# Mutating a minibinder against proteasome assembly chaperone 4

The target is proteasome assembly chaperone 4 from Eurotiales.

Target sequence: MASPAIATAPSTASPTPQEISFPLPQALHTTAHIHLTRLATCATVFLASSSTPGDAAGSGSGSLKPMGSLVYAMPDLKNPSQPLSTILYSAPSSVEYTTRVAKILARRMRVPVYVGCSIDPVALGLMVEEEMEGVRRVVEVVMERWEKY

Starting binder sequence: MRRRVTVKLYIPEGGENLSLLELFEIFMEKAEETVKELIEKGLEEDDIITFELYMRDEDTGEETLVFRLTQNPREWLRLLDNFEEWKELEKRRR

In silico complex, binder last:
């Protein structure tokens, strides 16, 4: 009897990509767009912003958008509270922001994370405190969805 | 004397279908061998090693940079050691 166990197989939720949009704090007319994917032992997070009224396609196929930065971060297994990060691709306008998000997420998620991000805080006119508020909000939004996986 | 070494790597044929994670794993595996070899050949603590991974268009010959990673030798070893440990943990969790 080779009955398929499909109906009786363990019910495991497949990783579902999450797409999240929210207003970026302190940035006029700016919407943050996040694409979060949970994989078996790591995560990918892509962040972008859009500032066009009615345009929510921060990660769209627009050919004129600048390249962002890509950072890989992972918990250091000997010192888990101090994540390691390395820059895989650097755009000077976004690399510090991207690295900060990646290290925080690696610590909070406790798995390796790839963070791609094109947010340019200087071009958005953010002071350091406002930039950090945005980082905290991004982390909060990502972790809320991460914990529901 | 601070040396800067750049090593170019290429995605194998058919690799355009690989995921970002698969590409990074291949990149780190190739880098590990070369980093250890370079250190054995006497790179110093303040030297810089850069690995660049390219995708080459078979029809036009154009090269597109996929990853560029620059570290001194000690940080390379730290990164590689941690990456391998995470791969081992992944195998045990499956």

All structures and binding changes here are predictions from a computational model, not experimental observations.

## 1. Trp86→Tyr

Trp86, in the binder's second helix, rests against the target's Met74, Pro75, Leu77, Val111 and Pro112, and hydrogen-bonds to the Pro75 backbone. The Trp86→Tyr variant shows essentially unchanged predicted binding, so the starting design remains the parent sequence.

Tyrosine keeps everything except Val111, although the binder's Leu89 also slips off target Leu77. A smaller aromatic ring seems adequate for this mostly nonpolar patch.

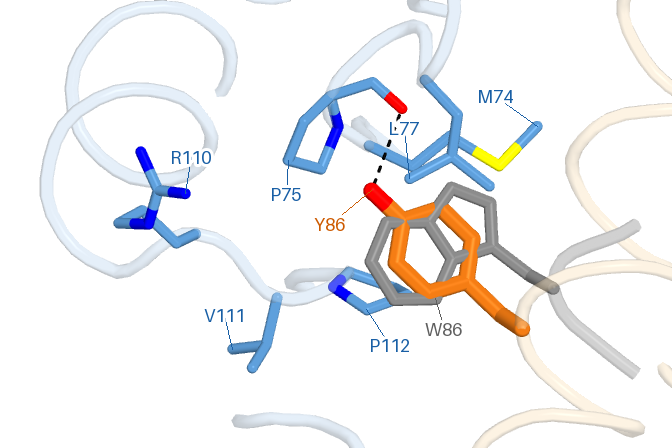
Trp86→Tyr, with the old side chain in gray, the new one in orange, and target Met74, Pro75, Leu77, Arg110, Val111 and Pro112 in blue. Only one of the repeated predictions is pictured each time, with dashes for its possible hydrogen bonds; some don't hold up in repeat predictions, and the text doesn't count them.

## 2. Arg78→Tyr

On the same helix, the binder's Arg78 forms a salt bridge with target Asp76 and lies against target Leu84. Predicted affinity following Arg78→Tyr turns out far lower, and the mutation is dropped.

The model cannot place this variant reliably, so there are no new contacts to interpret. Losing the charge pair is a plausible cost in this background.

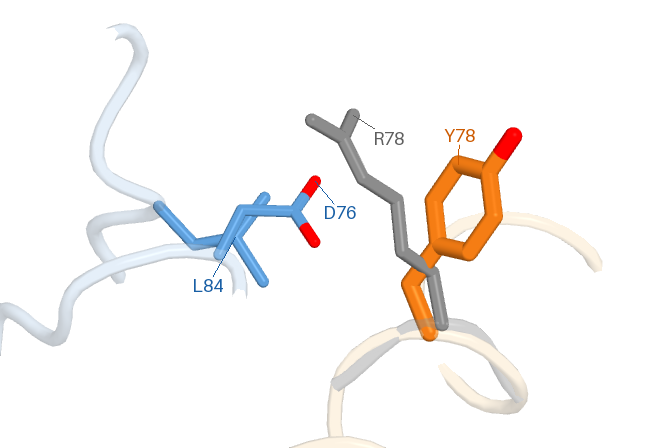
Arg78→Tyr near target Asp76 and Leu84, with the variant overlaid on the earlier design's pose.

## 3. Leu79→Phe

Next along the helix, the binder's Leu79 touches target Met74 and Thr86. Relative to the parent sequence, Leu79→Phe makes a better predicted binder, and it is carried forward.

Phenylalanine keeps those partners and also reaches the target's Tyr72 and Leu84. The larger ring probably fills space over the target's strands that leucine leaves open, while staying nonpolar.

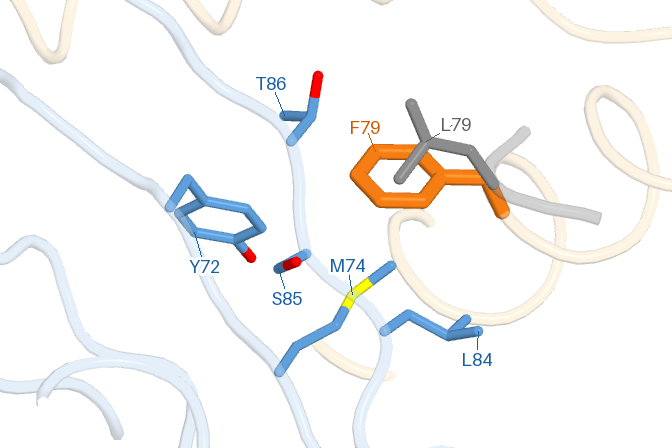
Leu79→Phe among target Tyr72, Met74, Leu84, Ser85 and Thr86.

## 4. Arg78→Tyr with Phe79 present

The binder's Arg78, now beside Phe79, still pairs with target Asp76 and touches Leu84. Benchmarked against the parent sequence, the Arg78→Tyr variant ranks lower for predicted binding, so arginine stays.

This time there is a structure to read: tyrosine hydrogen-bonds to Asp76 and sits against both Asp76 and Leu84. In this setting, a neutral hydrogen bond apparently does not make up for the salt bridge.

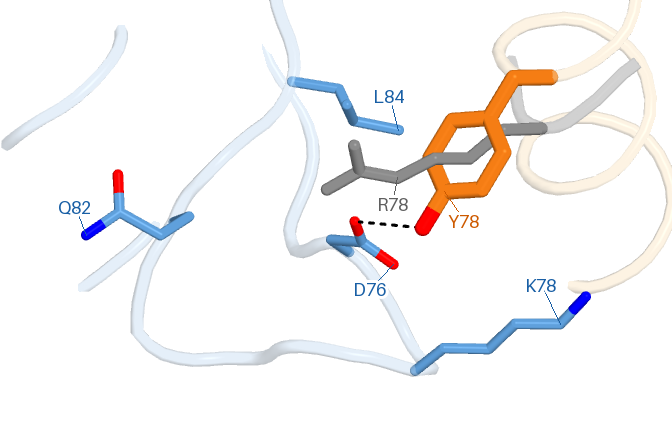
Arg78→Tyr beside target Asp76, Lys78, Gln82 and Leu84.

## 5. Gln71→Lys

Gln71, on the binder's third strand, has no consistent contact with the target. The Gln71→Lys variant shows improved predicted binding and becomes the parent sequence.

Lysine only grazes the target's Ser85 and Thr86, while the binder's Phe79 picks up Ser85. A long, flexible side chain may suit this polar edge, but such light contacts don't really explain the gain.

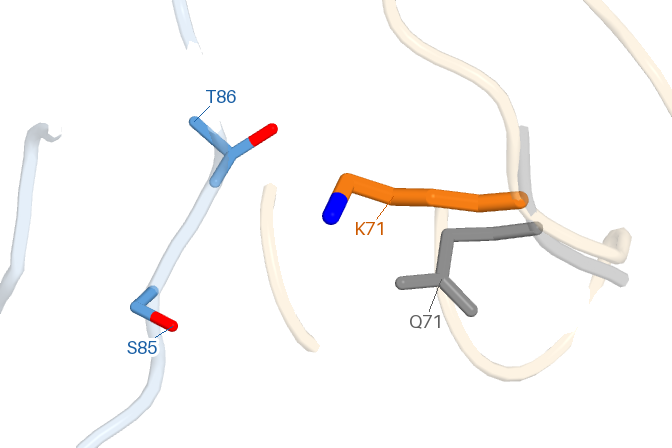
Gln71→Lys next to target Ser85 and Thr86.

## 6. Glu90→Asp

Near the end of the binder's second helix, Glu90 leans on Thr41 in a target loop. Computed affinity following Glu90→Asp turns out about the same, and the parent sequence stands.

Aspartate keeps the contact and hydrogen-bonds to Thr41. Exposed hydrogen bonds compete with water, which may be why this one brings no clear benefit.

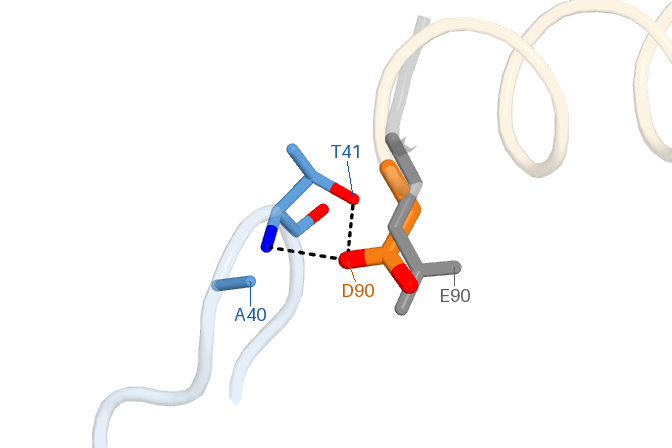
Glu90→Asp beside target Ala40 and Thr41.

## 7. Leu21→Pro

Leu21 sits at the start of the binder's first helix, touching target Thr44 and Tyr114. Relative to the parent sequence, Leu21→Pro makes a far better predicted binder, and it is kept.

Proline retains both partners and adds target Cys42. Contacts shift elsewhere too: the binder's Leu20, Leu65 and Phe67 gain the target's Tyr114, Tyr89 and Leu70, respectively. Meanwhile, binder Leu69 leaves Thr86, and Phe79 leaves Leu84 and Ser85.

Replacing leucine with something more compact may let the whole binder settle differently. Proline is also well tolerated in a helix's first turn, where its missing backbone NH costs little.

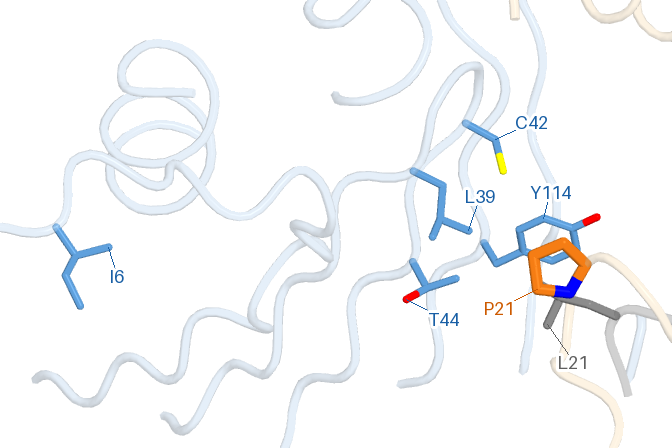
Leu21→Pro with target Ile6, Leu39, Cys42, Thr44 and Tyr114.

## 8. Phe79→Tyr

The binder's Phe79 now lies on target Tyr72, Met74 and Thr86. Benchmarked against the parent sequence, the Phe79→Tyr variant ranks far lower for predicted binding and is discarded.

The ring keeps Met74 and Thr86 but trades Tyr72 for Leu84 and Ser85. The only chemical difference is a hydroxyl, which makes no hydrogen bond to the target. It is probably costly to bury, or pushes the ring out of place.

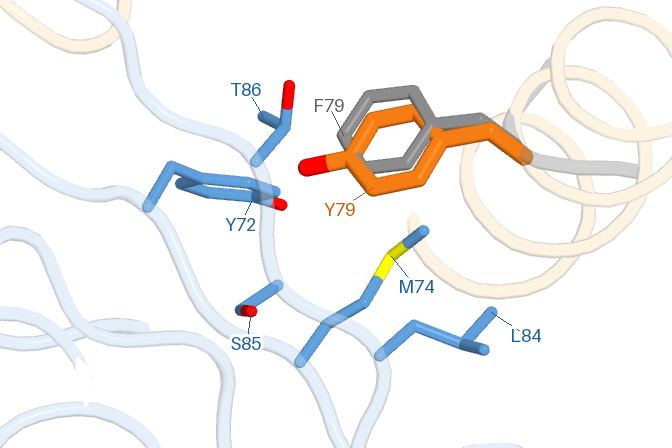
Phe79→Tyr among target Tyr72, Met74, Leu84, Ser85 and Thr86.

## 9. Glu90→Asp with Pro21 present

In the current parent sequence, Glu90 both touches and hydrogen-bonds to target Thr41. The Glu90→Asp variant shows roughly unchanged predicted binding, so glutamate remains.

Aspartate reproduces both interactions. The threonine hydroxyl seems accessible to a carboxylate of either length.

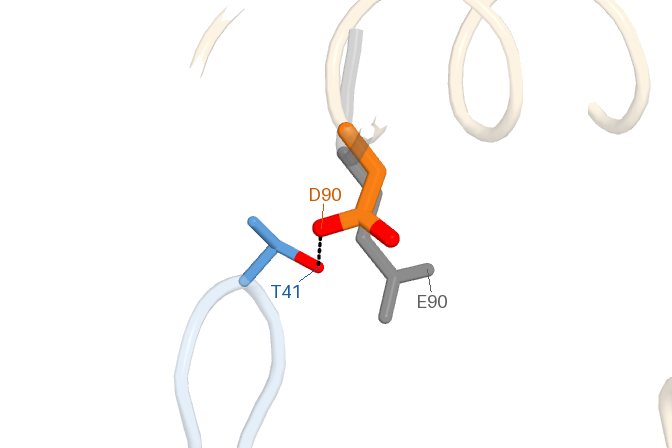
Glu90→Asp next to target Thr41.

## 10. Leu20→Ile

Leu20, in the binder's first helix, nestles against target Leu70 and Tyr114. Modelled affinity following Leu20→Ile turns out much the same, and leucine is retained.

Isoleucine holds those contacts and reaches target Phe46, while the binder's Asn82 gains contact with target Asp76. The two isomers likely cover this hydrophobic surface about equally well, despite the longer contact list.

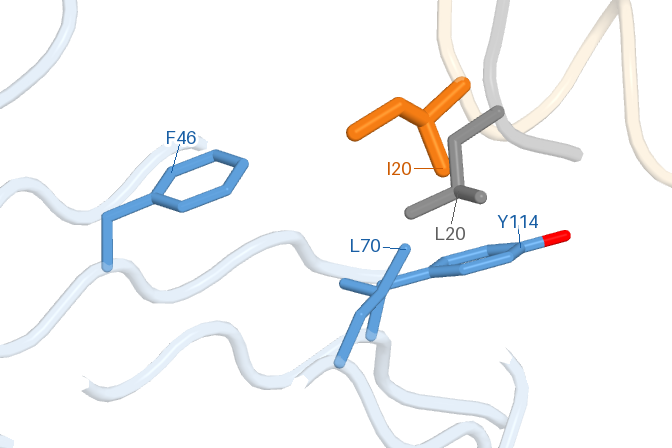
Leu20→Ile against target Phe46, Leu70 and Tyr114.

## 11. Glu85→Ala

Glu85, on the binder's second helix, rests on Leu77 in a target loop. Relative to the parent sequence, Glu85→Ala makes an equivalent predicted binder and is not adopted.

Alanine hardly reaches Leu77. Either that contact is worth little, or alanine's preference for helices offsets its loss.

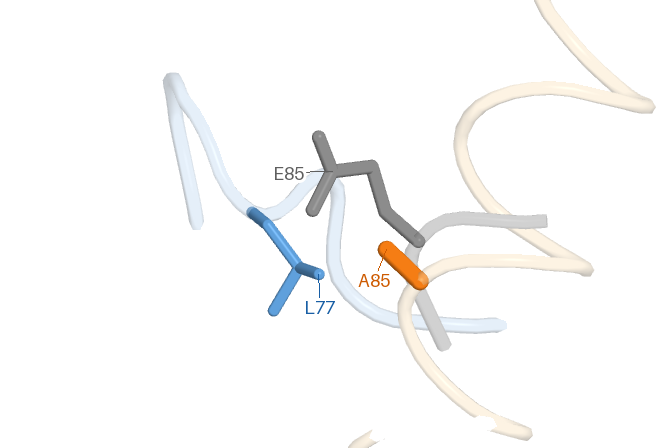
Glu85→Ala beside target Leu77.

## 12. Arg68→Phe

Arg68, on the binder's third strand, makes a backbone-to-backbone hydrogen bond with target Leu88. Benchmarked against the parent sequence, the Arg68→Phe variant ranks lower for predicted binding, so arginine stays.

The backbone bond survives, and the binder's Leu69 even regains target Thr86, so the contacts don't account for the drop. One possibility is that the ring is left exposed, with nothing on the target to bury it.

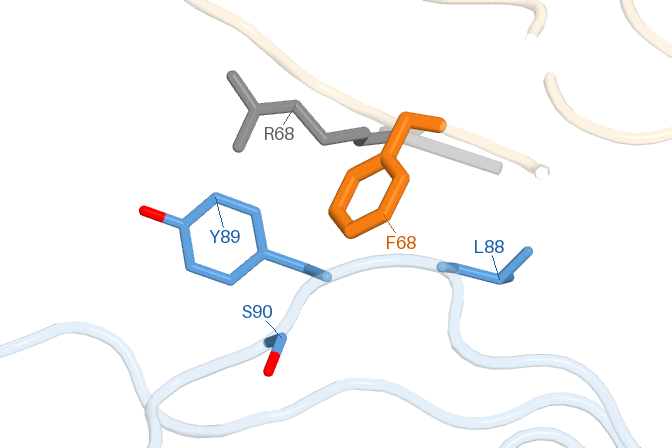
Arg68→Phe alongside target Leu88, Tyr89 and Ser90.

## 13. Arg3→Lys, Arg78→Tyr and Leu89→Ile

The binder's Arg3, on the first strand, and Leu89, on the second helix, make no lasting target contact. Its Arg78 still pairs with target Asp76 and touches Leu84. The triple variant shows improved predicted binding, and all three mutations enter the parent sequence.

Lys3 stays clear of the target, and Ile89 just brushes target Leu77. Tyr78 hydrogen-bonds to Asp76 and lies against the target's Asp76, Lys78 and Leu84. Nearby, binder Asp81 gains a salt bridge to target Lys78, and binder Asn82 a hydrogen bond to Asp76.

This polar network could compensate for losing arginine, but no single mutation can take the credit. Arg78→Tyr alone lowers predicted binding in both earlier backgrounds, so the companion mutations, or Lys71 and Pro21, may matter.

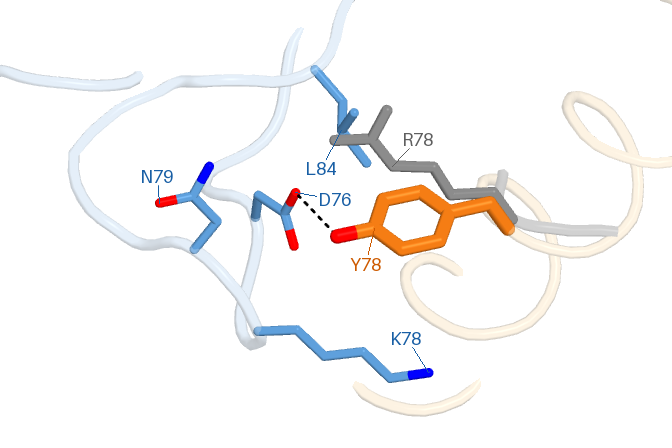
Arg78→Tyr with target Asp76, Lys78, Asn79 and Leu84.

## 14. Pro21→Asn, Glu85→Leu and Arg93→Ser

The binder's Pro21 touches target Cys42, Thr44 and Tyr114. On its second helix, Glu85 touches target Leu77 and Arg93 touches target Thr41. Predicted affinity following these mutations turns out about level, and none is kept.

Asn21 gives up Cys42 and Thr44 but stays on Tyr114 and hydrogen-bonds to it. Leu85 remains on Leu77, and Ser93 only skims Thr41. Gains and losses could be cancelling, though the result suggests that proline is not the only compact residue that works at position 21.

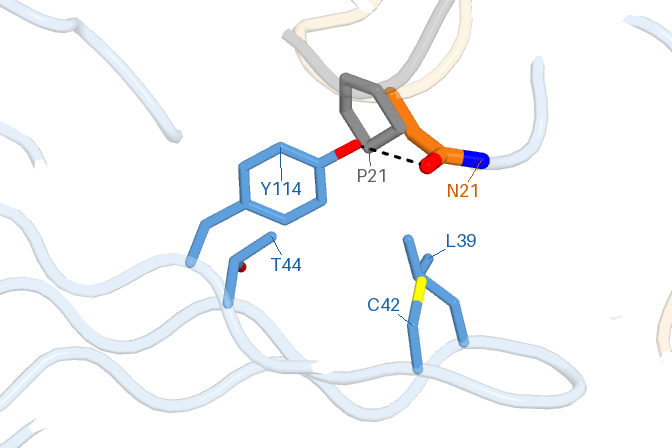
Pro21→Asn near target Leu39, Cys42, Thr44 and Tyr114.

## 15. Trp86→Val

The binder's Trp86 still spans target Met74, Pro75, Leu77, Val111 and Pro112, with its hydrogen bond to the Pro75 backbone. Relative to the parent sequence, Trp86→Val makes a comparable predicted binder, and tryptophan stays.

Valine keeps only Met74, Leu77 and Pro112, but its binder neighbors step in. Asn82 bonds to the Pro75 backbone, Phe83 reaches Met74, and Glu90 reaches Val111. The Asp81 salt bridge, the Asn82 bond to Asp76 and the Arg93 contact with Thr41 all disappear. This reshuffling may explain how so much smaller a residue is tolerated.

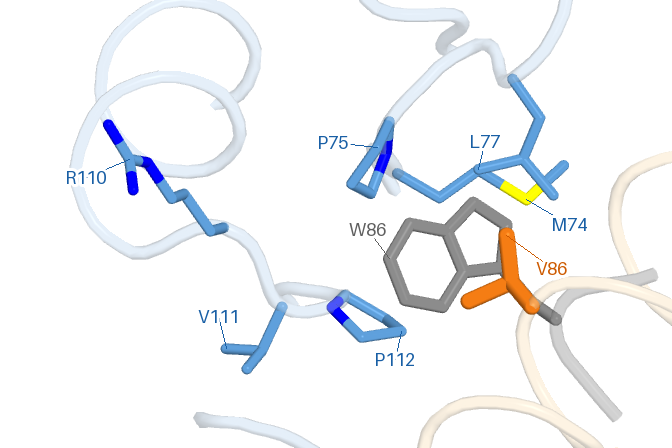
Trp86→Val with target Met74, Pro75, Leu77, Arg110, Val111 and Pro112.

## 16. Tyr78→Asp

The binder's Tyr78 hydrogen-bonds to target Asp76 and contacts the target's Asp76, Lys78 and Leu84. Benchmarked against the parent sequence, the Tyr78→Asp variant ranks lower for predicted binding and is set aside.

Aspartate finds no stable partner. Binder Asp81 also loses its salt bridge, and Asn82 its hydrogen bond to Asp76. The new side chain is probably too short to cover Leu84, and its negative charge may repel Asp76.

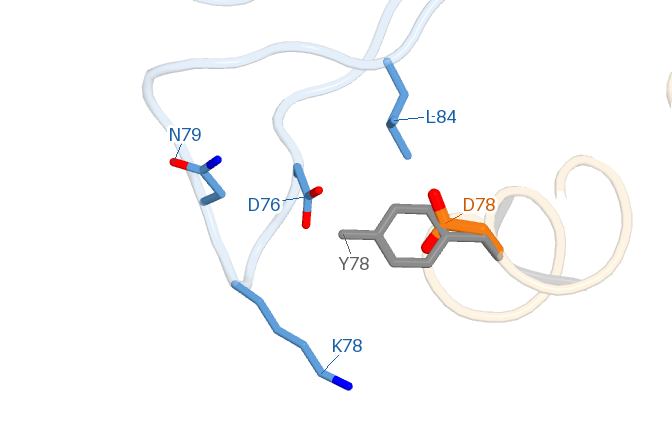
Tyr78→Asp near target Asp76, Lys78, Asn79 and Leu84.

## 17. Lys71→Tyr

In the current parent sequence, Lys71 on the third strand hydrogen-bonds to target Thr86. The Lys71→Tyr variant shows reduced predicted binding, so lysine is retained.

Tyrosine also hydrogen-bonds to Thr86 and presses against it, and the binder's Met55 gains target Leu64. However, binder Asp81 loses its salt bridge with target Lys78. That loss or the missing positive charge may contribute, but the local contacts give no clear reason.

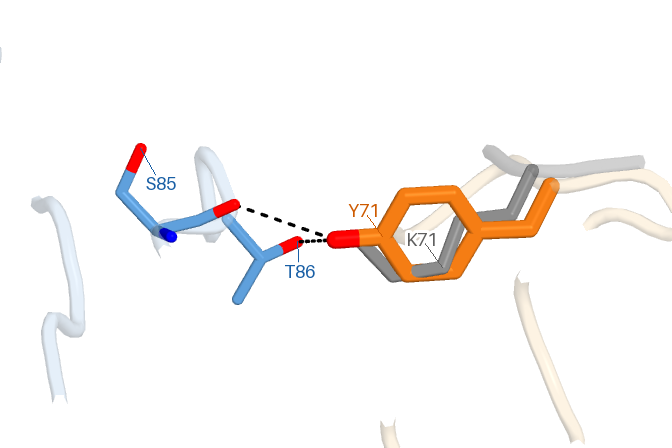
Lys71→Tyr beside target Ser85 and Thr86.

## The resulting binder

The best design overall is design 13, which carries Arg3→Lys, Leu21→Pro, Gln71→Lys, Arg78→Tyr, Leu79→Phe and Leu89→Ile. Its interface is confidently modelled, and it is predicted to bind far better than the starting design.

Final binder sequence: MRKRVTVKLYIPEGGENLSLPELFEIFMEKAEETVKELIEKGLEEDDIITFELYMRDEDTGEETLVFRLTKNPREWLYFLDNFEEWKEIEKRRR

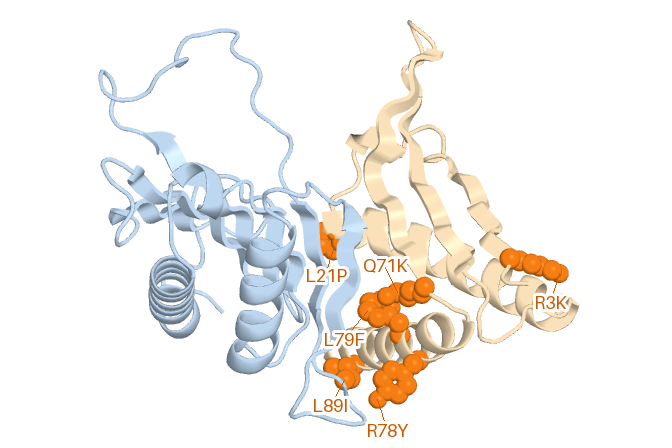
The whole final complex, with the target in pale blue, the binder in pale orange, and side chains that differ from the start as orange spheres.

## What this target wants from a binder

The predictions favor broad hydrophobic coverage of the target's strands. Binder Leu20, Phe24, Leu65, Phe67, Leu69 and Phe83 together cover target Leu70, Tyr72, Leu88, Tyr89 and Tyr114, although only Leu20 is varied here. The backbone of binder residue 68 pairs with target Leu88.

The clearest preferences are for a compact residue at binder position 21, proline in particular, and for phenylalanine at 79, over target Tyr72 and Met74. Lysine is favored at 71, beside target Thr86. Position 78 appears to need a long side chain that can donate a hydrogen bond to target Asp76 and cover Leu84. Arginine does better in the single comparisons, and tyrosine comes out ahead only as part of a later combination.

The model is more permissive elsewhere on the binder, accepting isoleucine at 20, alanine at 85, tyrosine or valine at 86, and aspartate at 90. It disfavors tyrosine at 79 most strongly, and also aspartate at 78, tyrosine at 71 and phenylalanine at 68.